User: The target is RNA 2',3'-cyclic phosphodiesterase: MRAFFAVELPDALAPAVAEVQAAFGDAEGVRLTDPAQAHCTLQFLGEVDAAGNRDDGGDGNGDADGDSNGGGNAGTDGDDRDAPTLDAVVAAGERAVERAAVEPFECAVAGLGVFPNPEYISVVWAGFEAGGEQLTALNEALTAETAPLGVEPDSHAFTPHVTLARVDDARGADAVRPVVSERHPEIGRFTVEAVELVESTLTSAGAVHETVASFPLG

The starting design is a 94-residue minibinder: GRKERLERVREEVRRELERLFREYFGEEAEEKELKFQLLDYESPAPPGEIDEEEENPPAYRLMVKVDGRYRYLKGDDAEELLEEIREMFEEDYG

Structure prediction before any mutation:
Amino acid sequence: MRAFFAVELPDALAPAVAEVQAAFGDAEGVRLTDPAQAHCTLQFLGEVDAAGNRDDGGDGNGDADGDSNGGGNAGTDGDDRDAPTLDAVVAAGERAVERAAVEPFECAVAGLGVFPNPEYISVVWAGFEAGGEQLTALNEALTAETAPLGVEPDSHAFTPHVTLARVDDARGADAVRPVVSERHPEIGRFTVEAVELVESTLTSAGAVHETVASFPLG
Amino acid sequence: GRKERLERVREEVRRELERLFREYFGEEAEEKELKFQLLDYESPAPPGEIDEEEENPPAYRLMVKVDGRYRYLKGDDAEELLEEIREMFEEDYG
């Protein structure tokens, strides 16, 4: 299964997310995320072996050569046979929350940013004006606790964000660029009380997120 | 690994872009701007920015800027990217 650790925005903020997304309009090459699934990813795990939850030990987890480190995979011909088990990932999540020792905290979601940069807009996101330090501490703890499972550390500096849209076309980027540069939306505030382990399943209607485990703070 | 592979593809893309840029603009190439940025699956952001909503995401995405005009291209390997670059130059300047 494809999985990631995240903090989820409450349903109450979905209308504010949608309102910001409406400013991007129906520009060609702009794909909006589902505002009901708005979240801040703490760590993407890539493939996680859920076979550890089956009655039969006949999974493929033991067959791998052990050269895979986990994380995101694109354009490679190698599936990750050394994918960490779901049980190991859940245990790492529990240890990470204990390690971070973060109490429930407030986040403020506001402002717009892009990745990788304003000349090349591939992702449009909302930032955090409060709670970023705690989100970073959780990312660091998760990174430390998943490393023994073969999850490779992210080469990028952690930037807390909520993805609003993906941009596939230069015309879409041209439409989005002025919105990002001129607007500073205030999406809202919420309290983070748990880290979630989320499964992402790709359907014909888009990605569907389902919480697999929850790790209360405090 | 992944970083070394990305660097090799980037160099192939750079070389082909520079070759075509000189071919299509000749002496004017010296006075024109050529920029590009190559991303792999993990390049645009932290791993949480993997395109969860695309069924078959491309291994590479490429932005090319020629004299103020932007083009977004994609491919699964260097050969596909080079074909896209050649098609772009023919369509835009051929």
């Amino acid at each position: 299964m494809r999985a990631f650790f995240a903090v989820e925005l409450p349903d109450a903020l979905a209308p504010a997310v949608a309102e910001v997304q409406a400013a991007f309009g129906d520009a060609e090459g702009v794909r909006l995320t589902d505002p009901a699934q708005a979240h801040c990813t703490l760590q993407f795990l890539g493939e996680v072996d859920a076979a550890g939850n089956r009655d039969d030990g006949g999974d493929g987890n033991g067959d791998a050569d052990g050269d895979s480190n986990g994380g995101g995979n694109a354009g490679t011909d190698g599936d990750d046979r050394d994918a960490p088990t779901l049980d190991a990932v859940v245990a790492a999540g529990e240890r990470a929350v204990e390690r971070a020792a973060v109490e429930p905290f407030e986040c403020a979601v506001a402002g717009l940013g892009v990745f990788p940069n304003p000349e090349y807009i591939s992702v449009v996101w909302a930032g955090f004006e409060a709670g970023g330090e705690q989100l970073t501490a959780l990312n660091e703890a998760l990174t430390a606790e998943t490393a023994p499972l073969g999850v490779e550390p992210d080469s990028h500096a952690f930037t807390p964000h909520v993805t609003l849209a993906r941009v596939d076309d230069a015309r879409g980027a041209d439409a989005v660029r002025p919105v990002v540069s001129e607007r500073h939306p205030e999406i809202g505030r919420f309290t983070v009380e748990a880290v979630e382990l989320v499964e992402s399943t790709l359907t014909s209607a888009g990605a569907v997120h389902e919480t697999v485990a929850s790790f209360p703070l405090g | 690994g992944r970083k070394e592979r990305l660097e090799r593809v980037r160099e192939e893309v750079r070389r082909e872009l520079e070759r075509l840029f000189r071919e299509y603009f000749g002496e004017e190439a010296e006075e024109k701007e050529l920029k590009f940025q190559l991303l792999d699956y993990e390049s645009p952001a932290p791993p949480g920015e993997i395109d969860e909503e695309e069924e078959n995401p491309p291994a590479y995405r490429l932005m090319v800027k020629v004299d103020g005009r932007y083009r977004y291209l994609k491919g699964d390997d260097a050969e596909e990217l080079l074909e896209e670059i050649r098609e772009m130059f023919e369509e835009d300047y051929g």

Where do they meet?

Advisor: The binder's strands lie against a target loop bearing Pro116, Glu119 and Tyr120. A long binder loop runs past the target's Phe115, His161 and Arg166 toward His209. All structures and outcomes here are computational predictions, plausible but not measured.

User: Call the best design so far the parent. Binder Arg61 forms a salt bridge with target Asp168 but sits near the like-charged Arg31. Is R61S expected to bind less well than the parent?

Advisor: Yes, weaker binding is predicted. Serine only grazes target Tyr120, and binder Tyr72 loses Asp168. The salt bridge probably outweighs the repulsion.

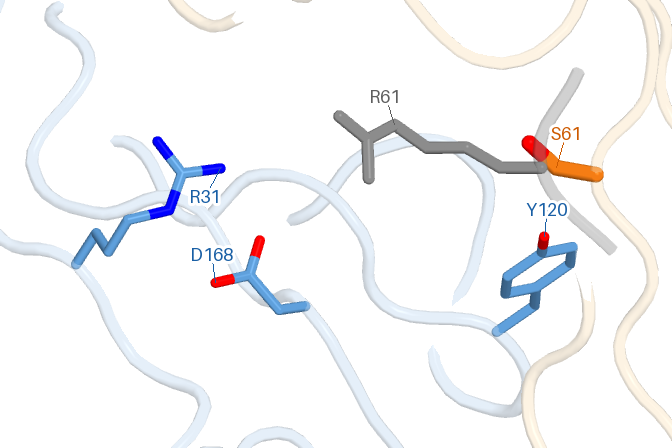
R61S beside target Arg31, Tyr120 and Asp168, with the old side chain gray, the new one orange and target residues blue. The close-ups each come from a single predicted structure, whose polar contacts are dashed; the discussion ignores those that don't recur across predictions.

User: Binder Gln37 hydrogen-bonds to target Asn117, Ile50 touches Phe44, and Tyr72 rests against Tyr120 and Asp168 through Ala170. Can Q37N+I50R+Y72G out-bind the parent?

Advisor: No, it is predicted to fall far short, with no reliable binding arrangement. Losing the tyrosine ring may matter, but no substitution is isolated.

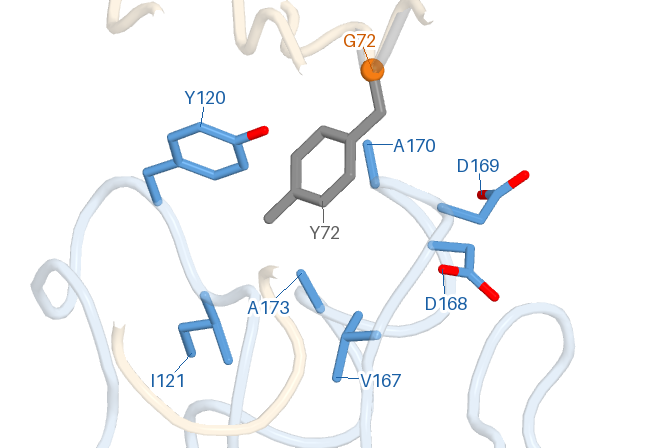
Y72G, overlaid on the parent's pose, near target Tyr120, Ile121 and Ala170.

User: Binder Glu49 hydrogen-bonds to target His161 and Thr163 and pairs with Arg166, while Arg61 pairs with Asp168. Could E49L+R61Y weaken the interaction?

Advisor: Yes, it is predicted to weaken it greatly, and the binder cannot be placed with confidence. Both salt bridges become impossible, which may contribute.

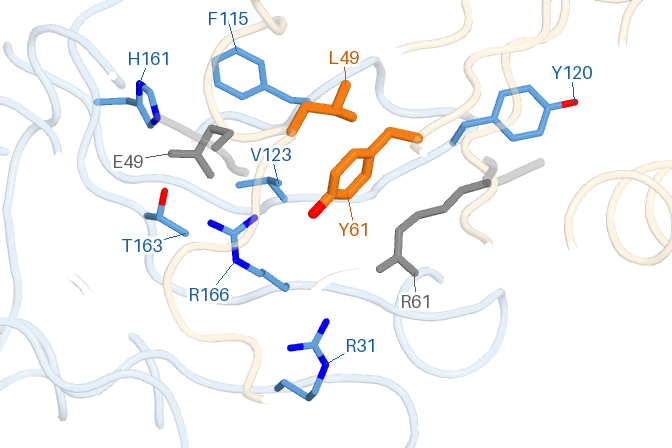
E49L+R61Y with target Arg31, His161, Thr163 and Arg166.

User: Ala45, in the binder's loop, touches target Phe115. Is weaker binding expected from A45L?

Advisor: No, comparable binding is predicted, so the parent stays. Leucine still meets Phe115, and binder Pro44 now contacts target Pro116. There seems to be room for a larger hydrophobic group.

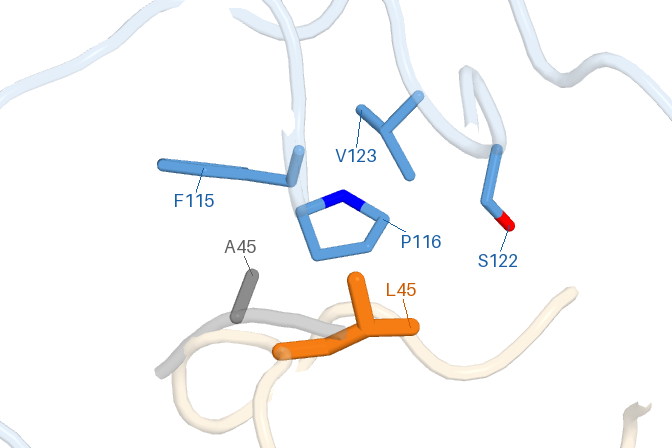
A45L near target Phe115, Pro116 and Val123.

User: Binder Pro44 brushes target Phe115, Pro116 and Ser122, and strand residue Leu62 brushes Tyr120. Can P44Q+L62K beat the parent?

Advisor: No, predicted binding is far poorer, and no dependable pose emerges. Those light contacts explain little, though a lysine might disturb the binder's own packing.

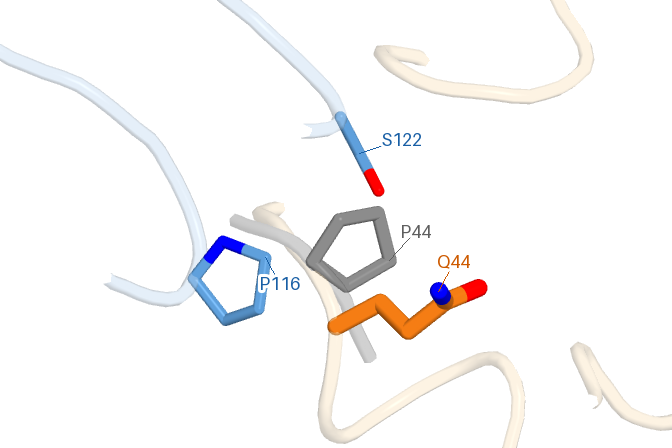
P44Q near target Pro116 and Ser122.

User: Along the loop from Pro44, binder Pro47 lies against target Phe44 and Asp154. Could P44M+P47A weaken the interaction?

Advisor: Unlikely; it is expected to strengthen it, and this design becomes the parent. The pose shifts, with Met44 against target Pro116 and Tyr120 and Ala47's backbone hydrogen-bonded to Asp154. Binder Asp51 trades target Arg31 for Arg2. Methionine's nonpolar reach and a loop freed of two prolines may both help.

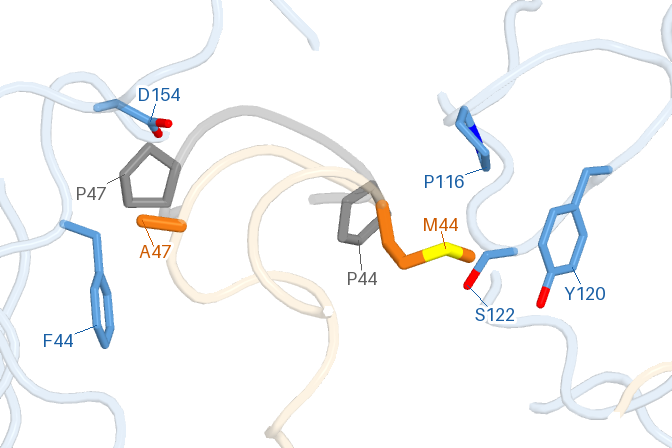
P44M+P47A with target Phe44, Pro116, Tyr120 and Asp154.

User: Binder Tyr72 now touches target Tyr120, Asp169, Ala170 and Ala173 and hydrogen-bonds to Ile121's backbone. Is Y72W expected to bind less well?

Advisor: Yes, weaker binding is predicted. Tryptophan covers the same patch but loses the hydrogen bond, and binder Gln37 and Leu62 lose contacts with Tyr120. Bulk apparently cannot replace the hydroxyl.

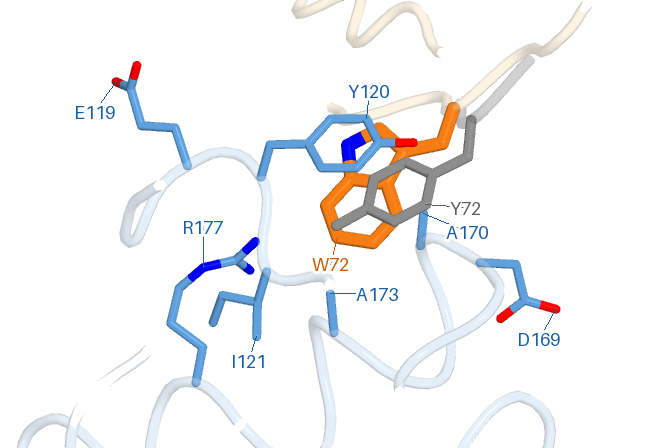
Y72W among target Tyr120, Ile121, Ala170 and Ala173.

User: Can Y72N, with a small polar side chain in that same spot, out-bind the parent?

Advisor: No, it falls far short in the prediction. Asparagine hydrogen-bonds to target Asp168's backbone and touches Asp169, but leaves Tyr120 and both alanines. The site seems to need both ring and hydroxyl.

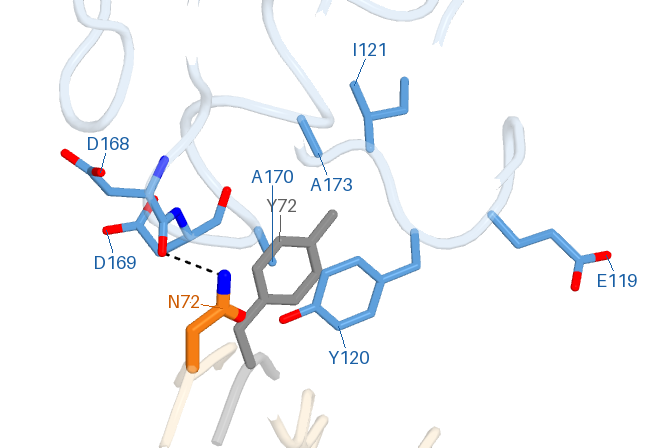
Y72N near target Tyr120, Asp168 and Asp169.

User: Binder Asp77 sits in a loop with no lasting target contact. Could D77N weaken the interaction?

Advisor: Unlikely; it is predicted to strengthen it, and the substitution is carried forward. Asn77 makes no stable contact either, so contacts do not explain the gain. Removing a negative charge might act indirectly.

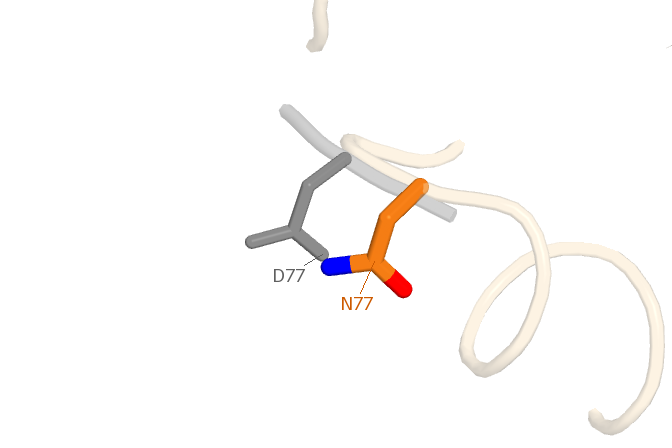
D77N, with no target residue close enough to draw.

User: Binder Gly48 grazes target Phe44 and Arg166, Met63 lies on Glu119 and Tyr120, and Lys65 pairs with Glu119. Is weaker binding expected from G48F+M63F+K65G?

Advisor: Yes, much weaker binding is predicted. Phe48 reaches target Phe115 and Pro116, but the pose shifts and binder Met44 and Ala45 lose their packing. Neither Phe63 nor Gly65 holds Glu119. Crowding and the lost salt bridge are both plausible causes.

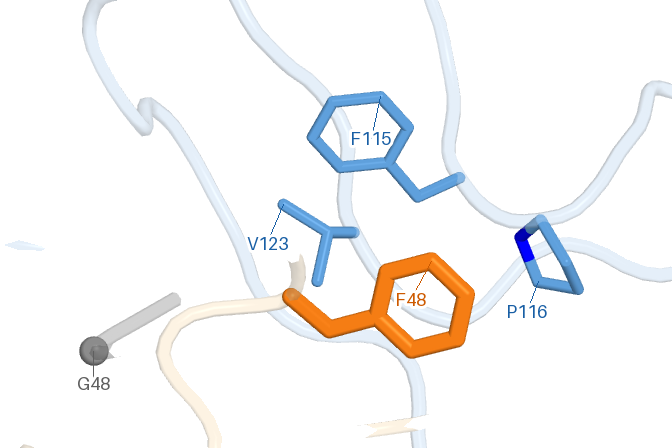
G48F near target Phe115, Pro116 and Val123, with the parent overlaid on the new pose.

User: Binder Leu39 touches target Pro116 and Tyr120, Ala45 touches Phe115, and Glu49 hydrogen-bonds to His161 and Thr163. Can L39K+A45L+E49A out-bind the parent?

Advisor: Yes, it is predicted to, and it becomes the new parent. Lys39 keeps leucine's contacts, Leu45 spans target Phe115 and Val123, and Ala49 meets Phe115 while retaining a backbone hydrogen bond to Arg166. Binder Ile50 gains one too. Closer nonpolar packing may repay the lost polar contacts, but A45L alone only tied earlier, so the credit stays with the combination.

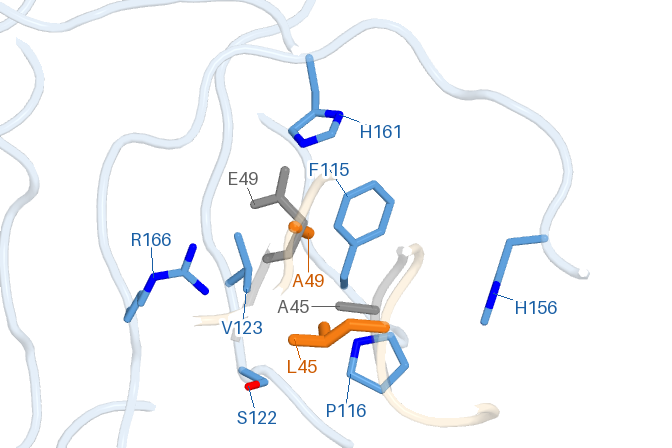
E49A and A45L with target Phe115, Val123, His161 and Arg166.

User: Binder Ala47's backbone bonds to target Asp154, Glu53 touches Leu202 and bonds to Ala207's backbone, and Met63 lies on Glu119 and Tyr120. Could A47P+E53R+M63T weaken the interaction?

Advisor: Yes, it is expected to weaken it severely, leaving no trustworthy pose. Proline has no backbone NH to donate, arginine reverses a charge, and threonine shortens the reach; any could contribute.

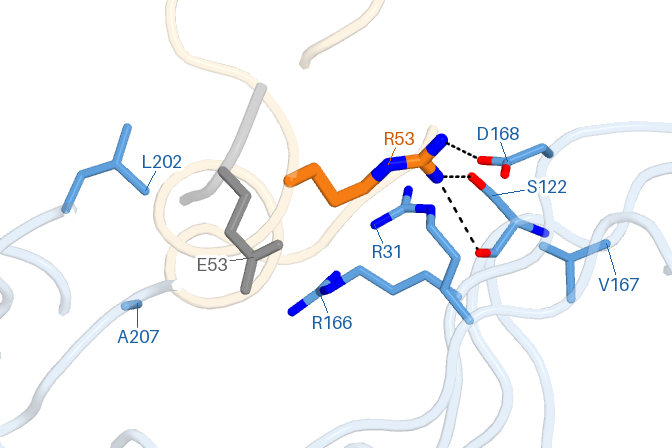
E53R with target Arg166, Leu202 and Ala207.

User: Binder Lys39 rests on target Pro116 and Tyr120, and Glu52 hydrogen-bonds to Ser200, His209 and, through its backbone, Arg2. Is K39L+E52F expected to bind less well?

Advisor: Yes, far weaker binding is predicted. Leu39 keeps its position's contacts, while Phe52 swaps hydrogen bonds for packing against target Arg2, Phe4, Phe44 and Ser200. Binder Met44 and Glu53 lose packing, suggesting the loop sits less well.

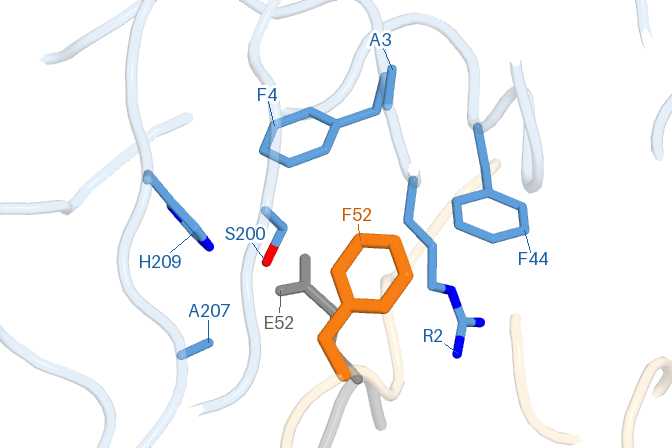
E52F among target Arg2, Phe4, Phe44 and Ser200.

User: Can E52Y alone, replacing that same hydrogen-bonding glutamate, out-bind the parent?

Advisor: No, the predicted result is a tie, and Glu52 stays. Tyrosine keeps the backbone bond to target Arg2 and lies against Arg2 and Phe44, perhaps offsetting the lost bonds to Ser200 and His209. An aromatic ring here therefore cannot by itself explain the previous result.

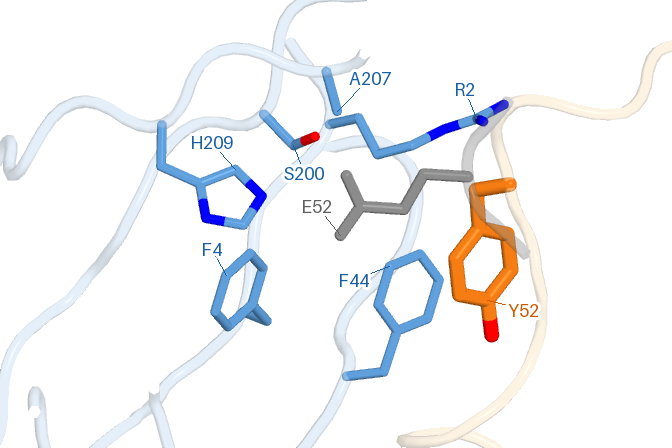
E52Y near target Arg2, Phe44, Ser200 and His209.

User: Met63, on the binder's second strand, covers target Glu119 and Tyr120. Could M63Q weaken the interaction?

Advisor: Yes, it is predicted to weaken it sharply. Glutamine still touches Tyr120 and bonds to Glu119's backbone, but binder Leu62 loses its backbone bond to Tyr120 and Lys65 its salt bridge to Glu119. Methionine's flexible, nonpolar chain probably seats this target loop so those neighbors can engage.

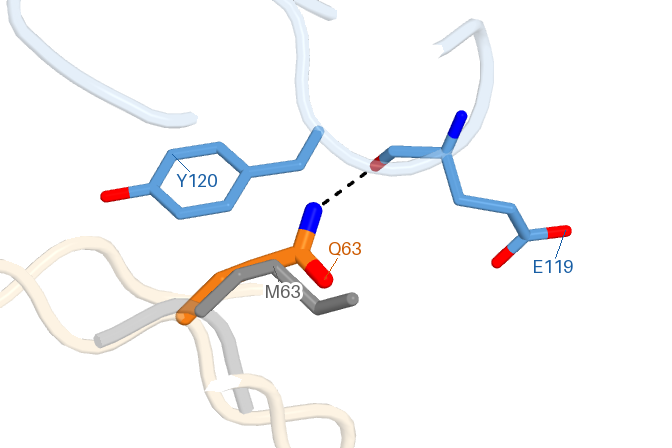
M63Q beside target Glu119 and Tyr120.

User: Binder Lys39 touches target Pro116 and Tyr120, Leu45 touches Phe115 and Val123, and Ile50's backbone bonds to Arg166. Is weaker binding expected from K39V+L45E+I50H?

Advisor: Yes, much weaker binding is predicted. The pose moves: Val39 loses Pro116, and Glu45 leaves its hydrophobic patch to graze target Asp154 and His156. His50 keeps the backbone bond and meets target Phe44. A charge probably suits that patch poorly, though its effect is not isolated.

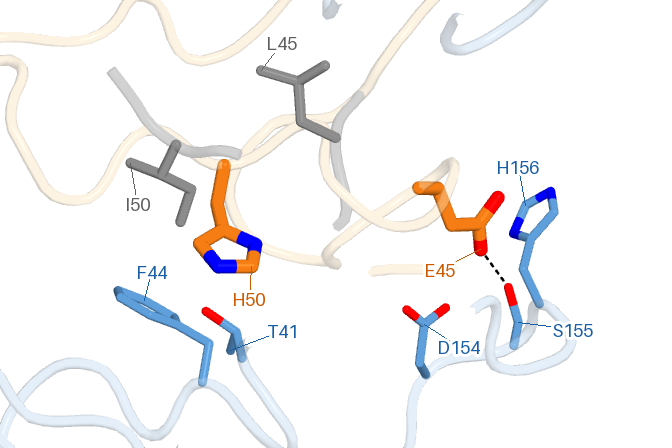
L45E+I50H near target Phe44, Asp154 and His156, with the parent overlaid on the new pose.

User: Binder Lys39 and Met63 both touch target Tyr120, with Pro116 and Glu119 as their other respective partners. Can K39Y+M63R beat the parent?

Advisor: No, it is predicted to fall far short. Tyr39 hydrogen-bonds to target Asn117 and Arg63 to Glu119's backbone, but binder Gln37 loses Asn117 and Tyr120, and Leu62 loses its backbone bond. The new contacts seem to displace existing ones.

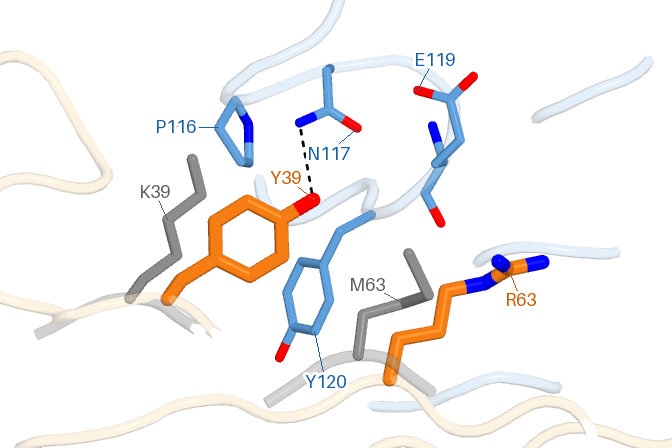
K39Y+M63R with target Pro116, Asn117, Glu119 and Tyr120.

User: Binder Ala49 touches target Phe115 and bonds through its backbone to Arg166, while Tyr70 hydrogen-bonds to Glu119 and touches Arg177. Could A49D+Y70F weaken the interaction?

Advisor: Yes, it is expected to weaken it. Asp49 restores hydrogen bonds to target His161 and Thr163, but binder Ile50 loses its backbone bond and Asp51 its salt bridge to Arg166. Phe70 keeps its packing but cannot hydrogen-bond to Glu119. Either substitution could be responsible.

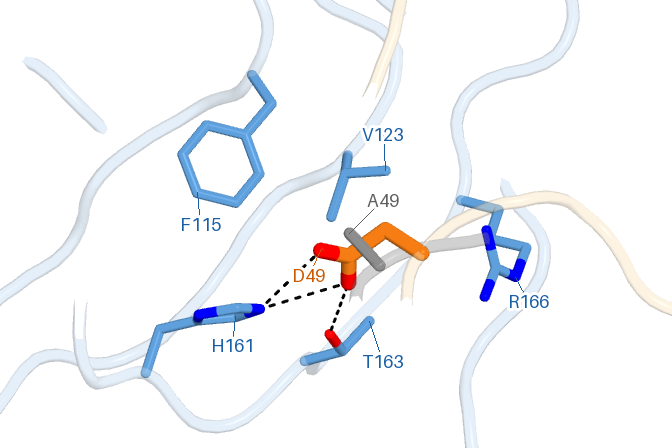
A49D near target Phe115, His161, Thr163 and Arg166.

User: Which design is best overall?

Advisor: The one carrying L39K+P44M+A45L+P47A+E49A+D77N. It has a confidently modelled interface and is predicted to bind far better than the start.

Its sequence is: GRKERLERVREEVRRELERLFREYFGEEAEEKELKFQLKDYESMLPAGAIDEEEENPPAYRLMVKVDGRYRYLKGDNAEELLEEIREMFEEDYG

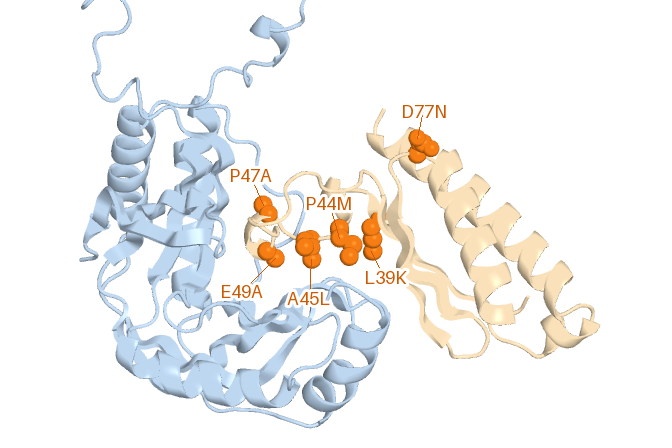
The final complex, with the target pale blue, the binder pale orange and side chains that differ from the start as orange spheres.

User: What does this target want from a binder?

Advisor: The predictions favor enclosing the target's Pro116 to Tyr120 loop with long side chains at binder positions 39, 44 and 63, supported by hydrogen bonds from Gln37, Leu62's backbone and Tyr70, and by Lys65's salt bridge. The clearest evidence from single substitutions is for methionine at 63 and for tyrosine at 72, whose ring packs while its hydroxyl reaches target Ile121.

In the binder's long loop, they favor a nonpolar residue at 45 against target Phe115, alanines at 47 and 49, and backbone hydrogen bonds to His156, Asp154 and Arg166, although those residue choices rest largely on combined substitutions. Binder Asp51 complements target Arg31 and Arg166, and position 52 accepts glutamate or tyrosine. Away from the interface, Asn77 is preferred for unclear reasons.

They disfavor replacing Tyr72, putting a polar residue at 63 or trimming Arg61 to serine, and, less certainly, a charge at 45 or bulk at 48. Above all, they argue against gaining one contact by dislodging those around it.